The target is bacteriophage HK97-gp10, a putative tail component from Anaerotignum; the sequence shown may be a single domain of it.

Target sequence: MARWAKVDFKQLTKLRDEVNKFHGEEFPKFQEKMEREMATRLVLKALKRTPTDPKDSPGIRAGWSIGDVRYEGGSYSIEVYNSCIYANSVEWGYLAKDGRTLIPGRFMLHLSEEELRQDADKVIEEKLMEVLRRGFP

Starting minibinder sequence: SKEEILDELEKQLKAVIDEKAEVGKELIDNEEELFEAGIENLENGSEEVKKKIDELEEKIAENEEKLEELSEKFLELVKQFLEVKAAN

Predicted starting complex, target first:
Amino acid sequence: MARWAKVDFKQLTKLRDEVNKFHGEEFPKFQEKMEREMATRLVLKALKRTPTDPKDSPGIRAGWSIGDVRYEGGSYSIEVYNSCIYANSVEWGYLAKDGRTLIPGRFMLHLSEEELRQDADKVIEEKLMEVLRRGFP
Amino acid sequence: SKEEILDELEKQLKAVIDEKAEVGKELIDNEEELFEAGIENLENGSEEVKKKIDELEEKIAENEEKLEELSEKFLELVKQFLEVKAAN
């Protein structure tokens, strides 16, 4: 089964009403851009944790994908997933072919989500400062 | 002048971002210490370990409260920046 993560930044939702007073529809474009930026960072982090030996995990590195930005319930989100059919087993762990040996999980996405959580706010806030100085396009 | 006000607001925004990053690092460090203390408590639940856990939980709550306060300040400064920039 594919492995899925949903990326959602609630701090930007709080800012929307204030920024829209001045810029109309330009802040939603910033929100969409930030969703894509964070999804890209998440995939790059996950790739660093994804097995590289084709004997062990053929095709899994090529399975990383970024979905479309969605607007639902007043917030923006984006999905990051791996379409490789055994990605979930590599993420959480599985029994080897001998039925006895436990192969421990790699936590490719889980650990990458935690790492992203640590620095996402600063990245977003710095990007917002850049846009505030230049003005929205 | 308008430019001097915007420059000052930018400086304050940068200071808030940097302080949020510093408090965020403190929060993560405290959470890691709490995790380590939790393991020690399972192995040897002394009164000293339990007191350390309580102290770390208090520090974490303080970090979280400060981060919320700084987030509100960030939002207010962004609002002020936009109001000044839009003024004629």

All structures and outcomes here are computed, so each verdict reflects a predicted interface and not a laboratory measurement.

How does E68N/F74Y compare with the starting binder, which is the first incumbent?

It scores about level, and the incumbent stays. Both changes lie in the binder's second helix. Position 68 has no steady contact with the target as either glutamate or asparagine. F74 packs against target E125 and L128, whereas Y74 keeps only E125. Tyrosine preserves the aromatic ring while adding a hydroxyl, which may be why the swap is tolerated.

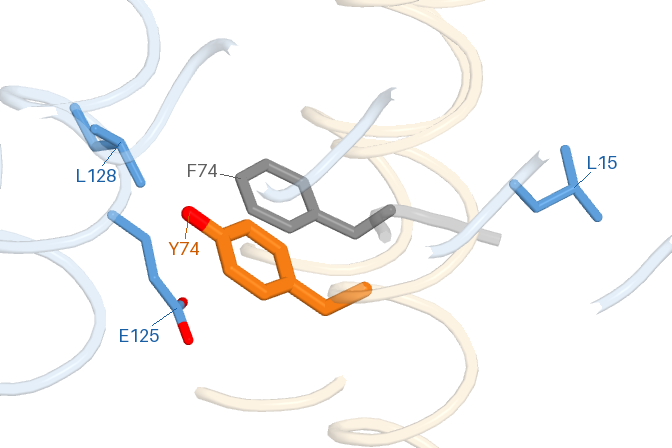
F74Y is shown with target L15, E125 and L128, with the old side chain in gray, the new one in orange and target residues in blue. These views use one predicted model apiece and draw its polar contacts as dashes; the text goes by what most predictions agree on, which may be fewer bonds.

What does F74Y do on its own?

The predicted binding is again essentially unchanged, so F74 remains. This time the tyrosine rests against target Q11, L15 and E125, and again gives up L128. Either ring seems to serve here, and reaching more target residues brings no advantage in itself.

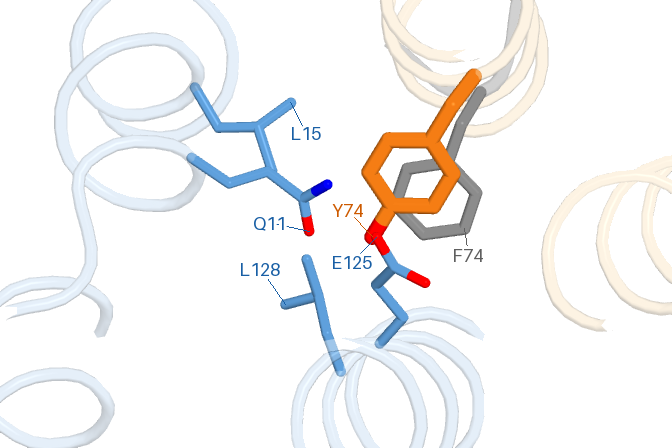
F74Y is shown with target Q11, L15, E125 and L128.

How does the binder fare with L13R/I28K/V78F/E83D?

The result is a large predicted loss, and the changes are dropped. In the incumbent's first helix, L13 grazes target M129 and I28 lies against Q118. In the second, V78 sits against L15 and L132, and E83 brushes F22. The new design cannot be placed on the target with confidence. A bulky ring at 78 could crowd the two leucines, and positive charges at 13 and 28 could be hard to accommodate, but no single change can be blamed.

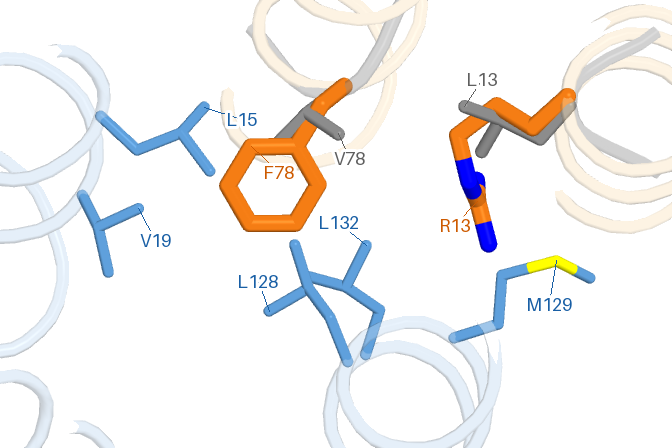
V78F and L13R are shown with target L15, V19, L128, M129 and L132, with the variant laid onto the earlier design's pose.

What happens with E83D alone?

It is computed to be neutral and is not kept. Aspartate carries the same charge on a shorter side chain, and it skims target F22 just as glutamate does. This suggests that the previous loss comes from among the other three changes.

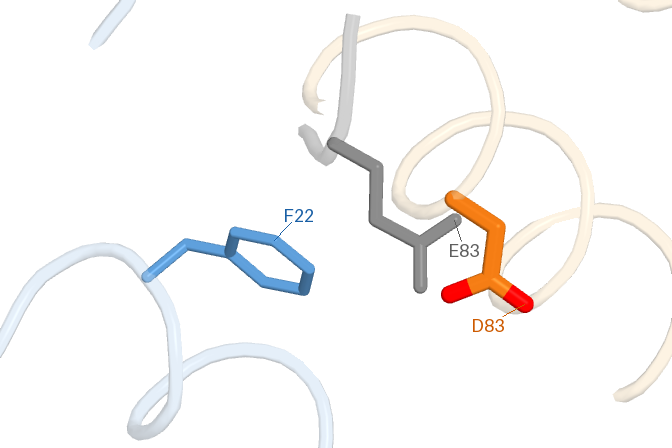
E83D is shown with target F22.

What is the effect of E10R?

This design is a poorer predicted binder, and the incumbent stands. E10, in the first helix, forms a salt bridge with target R133. With arginine in its place, the binding arrangement becomes uncertain. The likely reason is that an attraction between opposite charges gives way to repulsion between two arginines.

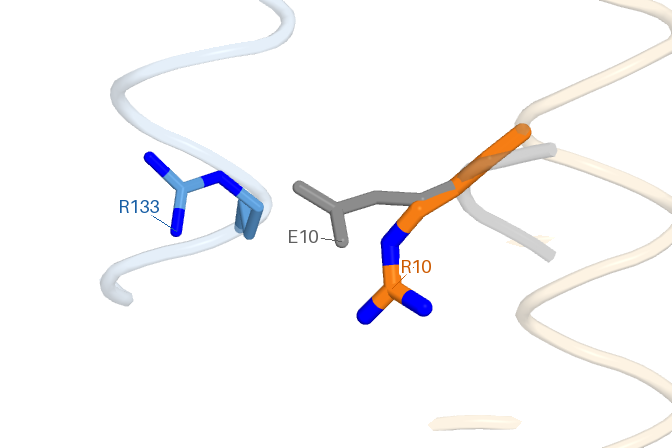
E10R is shown with target R133.

Where does L13Q leave the design?

The modelled interface improves greatly, and this design becomes the incumbent. Where leucine only grazes target M129, glutamine packs against it. Nearby in the first helix, binder K14 gains a salt bridge with target E126, although it also approaches the like charge of K122, and binder K20 settles against target D121. Glutamine is uncharged and reaches farther than leucine, so it may help this stretch of helix seat itself. The change stands alone and earns the credit, even though much of the new contact is made by other residues.

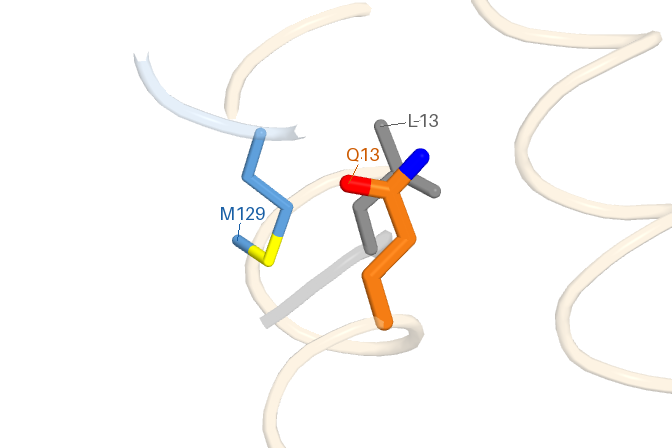
L13Q is shown with target M129.

How does E22Q/K79Y/F81D/A86W compare with the new incumbent?

It scores far below it and is discarded. Binder E22, in the first helix, has no lasting contact to lose. The other three positions line the second helix, where K79 meets target E18, F81 covers L132 and R133, and A86 touches F22. No reliable bound arrangement emerges after the changes. Replacing an aromatic ring with a small acid beside L132 is a plausible cause, but the lost positive charge near E18 or the bulk of tryptophan could also matter.

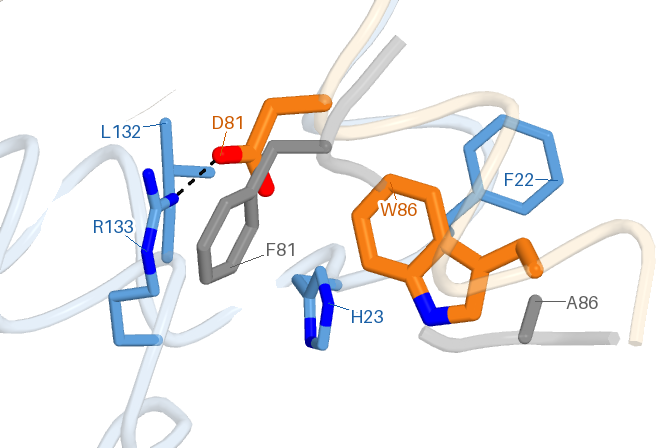
A86W and F81D are shown with target F22, H23, L132 and R133.

What comes of L6T/I17M/E32P/F35P?

The combination is computed to be unfavorable and is left behind. All four changes fall in the first helix. I17 packs against target K122, E125 and E126, while M17 holds only the two glutamates. Faint contacts from position 6 to target R133 and from 32 to R49 disappear, and 35 has no steady partner either way. The salt bridges from binder E3 to target R133 and from binder K14 to target E126 also go. Two prolines could distort the helix, so the loss cannot be assigned to methionine.

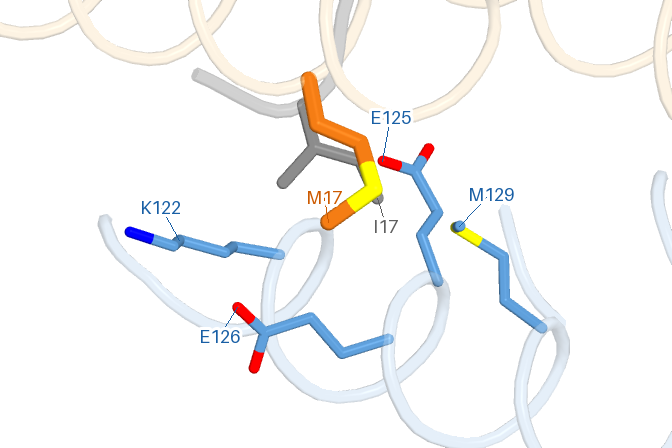
I17M is shown with target K122, E125, E126 and M129.

What does I17K do?

Predicted binding falls sharply, and I17 stays. The lysine design has no dependable placement on the target. Two neighboring glutamates might seem to invite a positive charge, but isoleucine probably fits against the hydrocarbon portions of target K122, E125 and E126. A charge in that spot may be partly shut away from water, as well as close to K122.

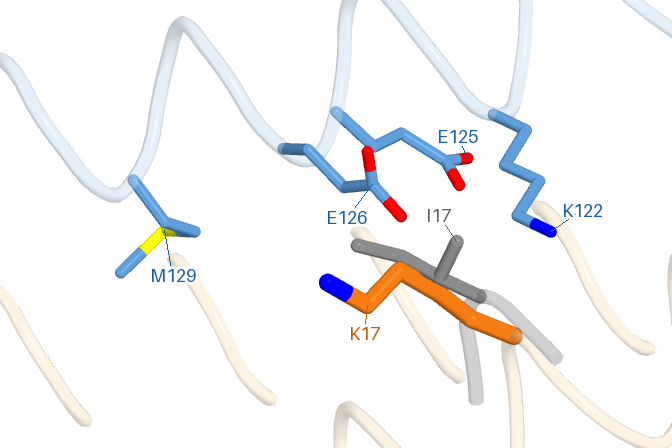
I17K is shown with target K122, E125, E126 and M129.

How does A21R turn out?

It is a predicted loss, so alanine is retained. A21, in the first helix, only brushes target K122. Arginine packs against K122 and forms a salt bridge with E126, and binder K20 also comes to rest on K122. Meanwhile binder K14 loses its bridge to E126, along with its proximity to K122, and binder E10 leaves target M129. The arginine appears to take over an existing partner and disturb the surrounding fit.

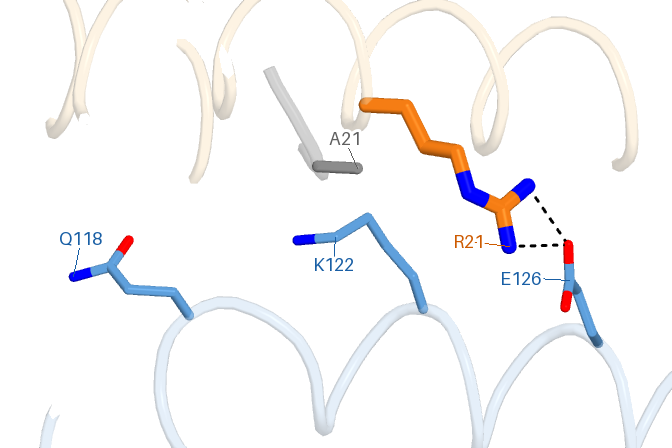
A21R is shown with target Q118, K122 and E126.

What follows from K14R/L75V?

The pair is computed to be favorable and becomes part of the incumbent. Binder R14 keeps the salt bridge with target E126 and now packs against it too, as arginine's broad, flat tip allows. In the second helix, L75 contacts target K14 and L15, whereas the smaller V75 contacts L15 and E18. Binder V78 gains target L128, while binder E10 loses M129. Closer seating of either helix could explain the gain, and the two changes are not separated.

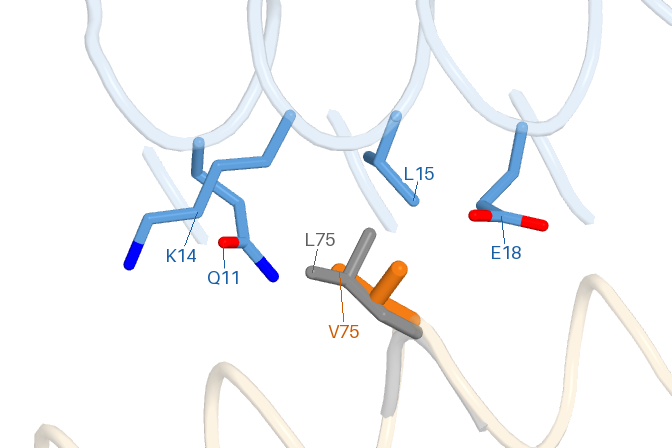
L75V is shown with target Q11, K14, L15 and E18.

How does L6I/R14G/I28F/L82F perform?

The modelled interface deteriorates, and the incumbent holds. In the first helix, position 6 still grazes target R133 and 28 still lies on Q118, but G14 gives up the packing and salt bridge with E126 and merely skims M129. In the second, F82 adds target H23 to leucine's partners V19, F22 and L132. However, binder V75 and V78 both lose target L15, and V78 loses L128. The larger ring may prop the helix away, and glycine removes a charge pair while favoring helices poorly; either could contribute.

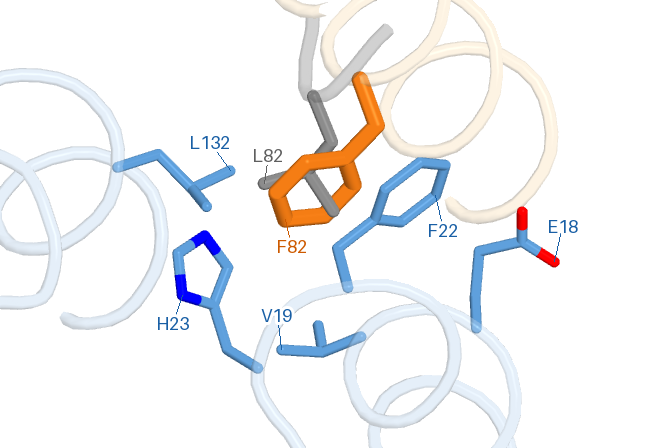
L82F is shown with target E18, V19, F22, H23 and L132.

What about E33K/G45P?

Predicted binding stays about where it is, and neither change is adopted. Position 33 is in the first helix and 45 is in a loop, and neither holds a steady target contact before or after. Binder E10 regains target M129 without noticeable benefit. Distance from the interface probably explains why a charge reversal and a stiffer loop matter so little.

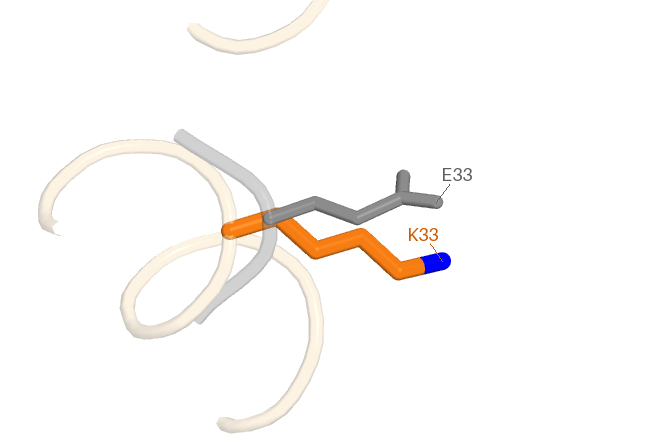
E33K is shown, with no target residue close enough to be drawn.

What is the outcome of D7P/E33K/E68D/A86D?

This is a better predicted binder, and all four changes pass into the incumbent. At the end of the second helix, D86 keeps alanine's contact with target F22 and adds a hydrogen bond to H23. Binder V75 also gains target K14, while K33 remains without a partner. Several contacts are given up: P7 loses aspartate's salt bridge with target R133, D68 loses glutamate's bridge with target K14, binder E3 loses its bridge to R133, and E10 and F81 stop packing on R133. The H23 bond is an appealing explanation, but it is not isolated, and the contacts alone do not account for the net gain.

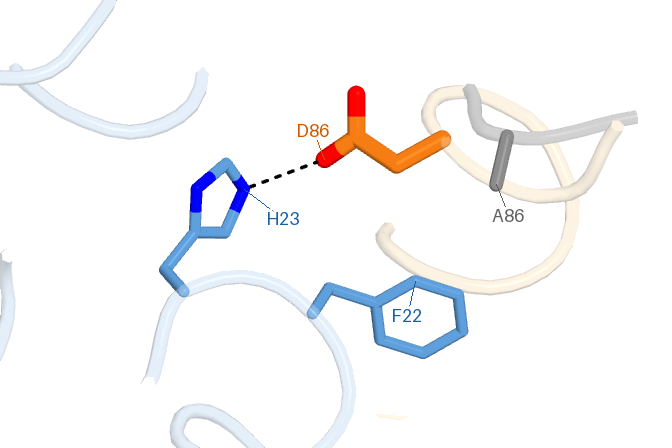
A86D is shown with target F22 and H23.

How does the incumbent respond to I17E?

The change is computed to be strongly unfavorable and is rejected. Glutamate packs on target E125 and M129, but brings its negative charge close to E125 and E126. Binder R14 loses both its packing and its bridge with E126, and V75 loses target K14. New contacts from binder L27 to target Q118 and from S71 to D121 do not compensate. Since lysine also fares badly, position 17 seems to need a nonpolar side chain despite its charged surroundings.

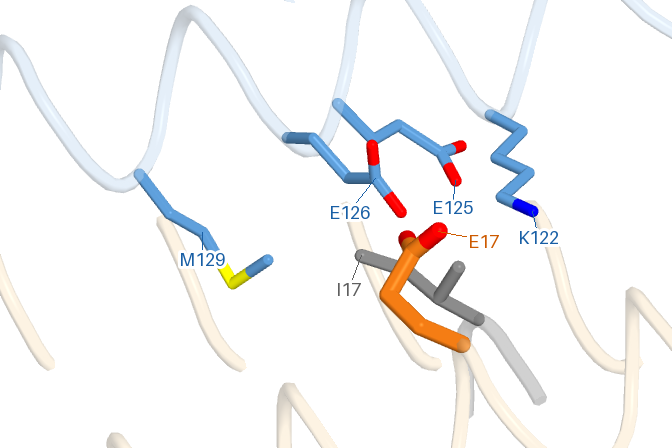
I17E is shown with target K122, E125, E126 and M129.

Where does Q13N/E31Q/E72N/V75I land?

It scores below the incumbent and is set aside. N13 still packs on target M129, and I75 keeps target K14 and L15. In the first helix, Q31 trades a faint touch on target Q118 for packing and a hydrogen bond with E114. In the second, N72 loses glutamate's salt bridge and only grazes target K14. Elsewhere, binder I28 reaches target E114, and binder D18 bridges to K122 while nearing the like-charged E126. Binder K20 loses packing on target D121, F74 loses M129, and S71 loses a backbone hydrogen bond with Q11. The binder seems to shift, with no clear single cause.

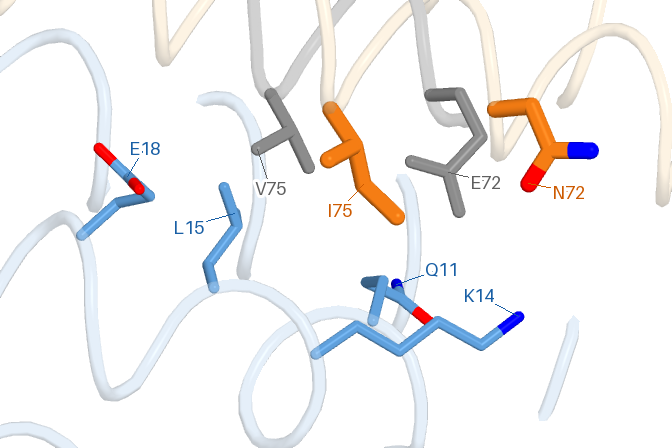
V75I and E72N are shown with target Q11, K14, L15 and E18.

What does E72N do by itself?

The computed outcome is a tie, so E72 stays. Asparagine replaces the packing and salt bridge with a hydrogen bond to target K14, and binder D68 forms its own bridge to that lysine. The neighboring acid may compensate, and E72N alone does not explain the previous loss.

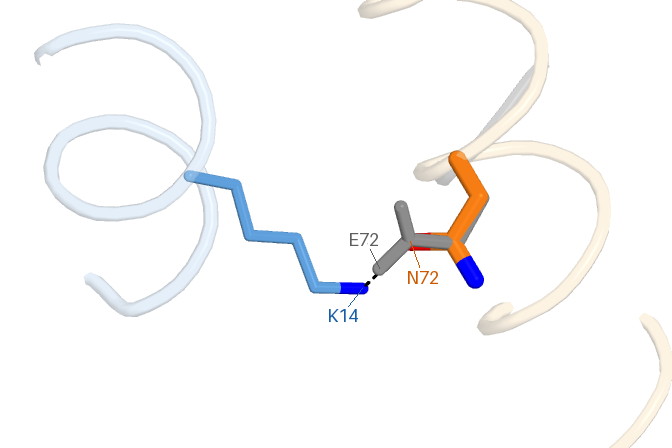
E72N is shown with target K14.

The best design overall carries D7P/L13Q/K14R/E33K/E68D/L75V/A86D. It is a far better predicted binder than the start, and its interface is modelled with confidence.

Final sequence: SKEEILPELEKQQRAVIDEKAEVGKELIDNEEKLFEAGIENLENGSEEVKKKIDELEEKIAENEEKLDELSEKFVELVKQFLEVKDAN

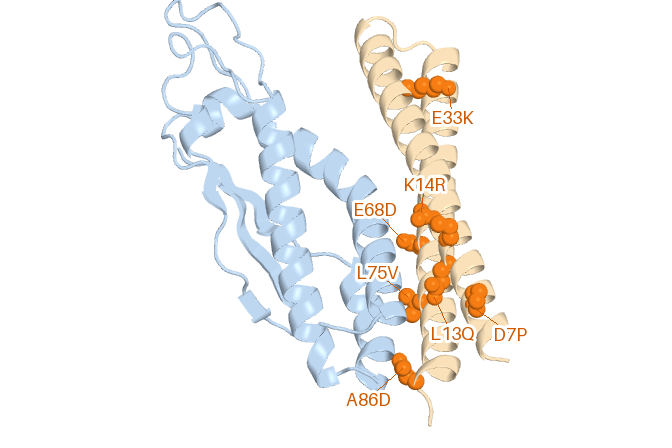
The whole final complex is shown with the target in pale blue, the binder in pale orange and the side chains that differ from the start as orange spheres.

Against this target, the predictions favor a first helix that pairs charges around a nonpolar center. Binder E10 bridges to target R133, R14 to E126, and K20 to D121 and E125. Among them, I17 packs against K122, E125 and E126, while the uncharged Q13 rests on M129 and provides the clearest gain from a single change. A small residue is preferred at 21, and I28 continues the contact to Q118.

On the second helix, the favored design presents a mostly hydrophobic face. An aromatic ring at 74, the small V75 and V78, and F81 and L82 together cover target L15, V19, F22, L128, M129 and L132. Polar residues border this face: S71 bonds with target Q11, E72 pairs with target K14, K79 lies against E18, K85 bonds to the backbone of R133, and D86 bonds to H23. The benefits of R14, V75 and D86 are seen only in combinations.

The predictions argue most clearly against either charge at 17 and against arginine at 10 or 21. More tentatively, because the evidence comes from grouped changes, they disfavor glycine at 14, prolines at 32 and 35, larger rings at 78, 82 and 86, and an acid at 81. A new contact is most promising when it leaves the neighboring packing and charge pairs in place.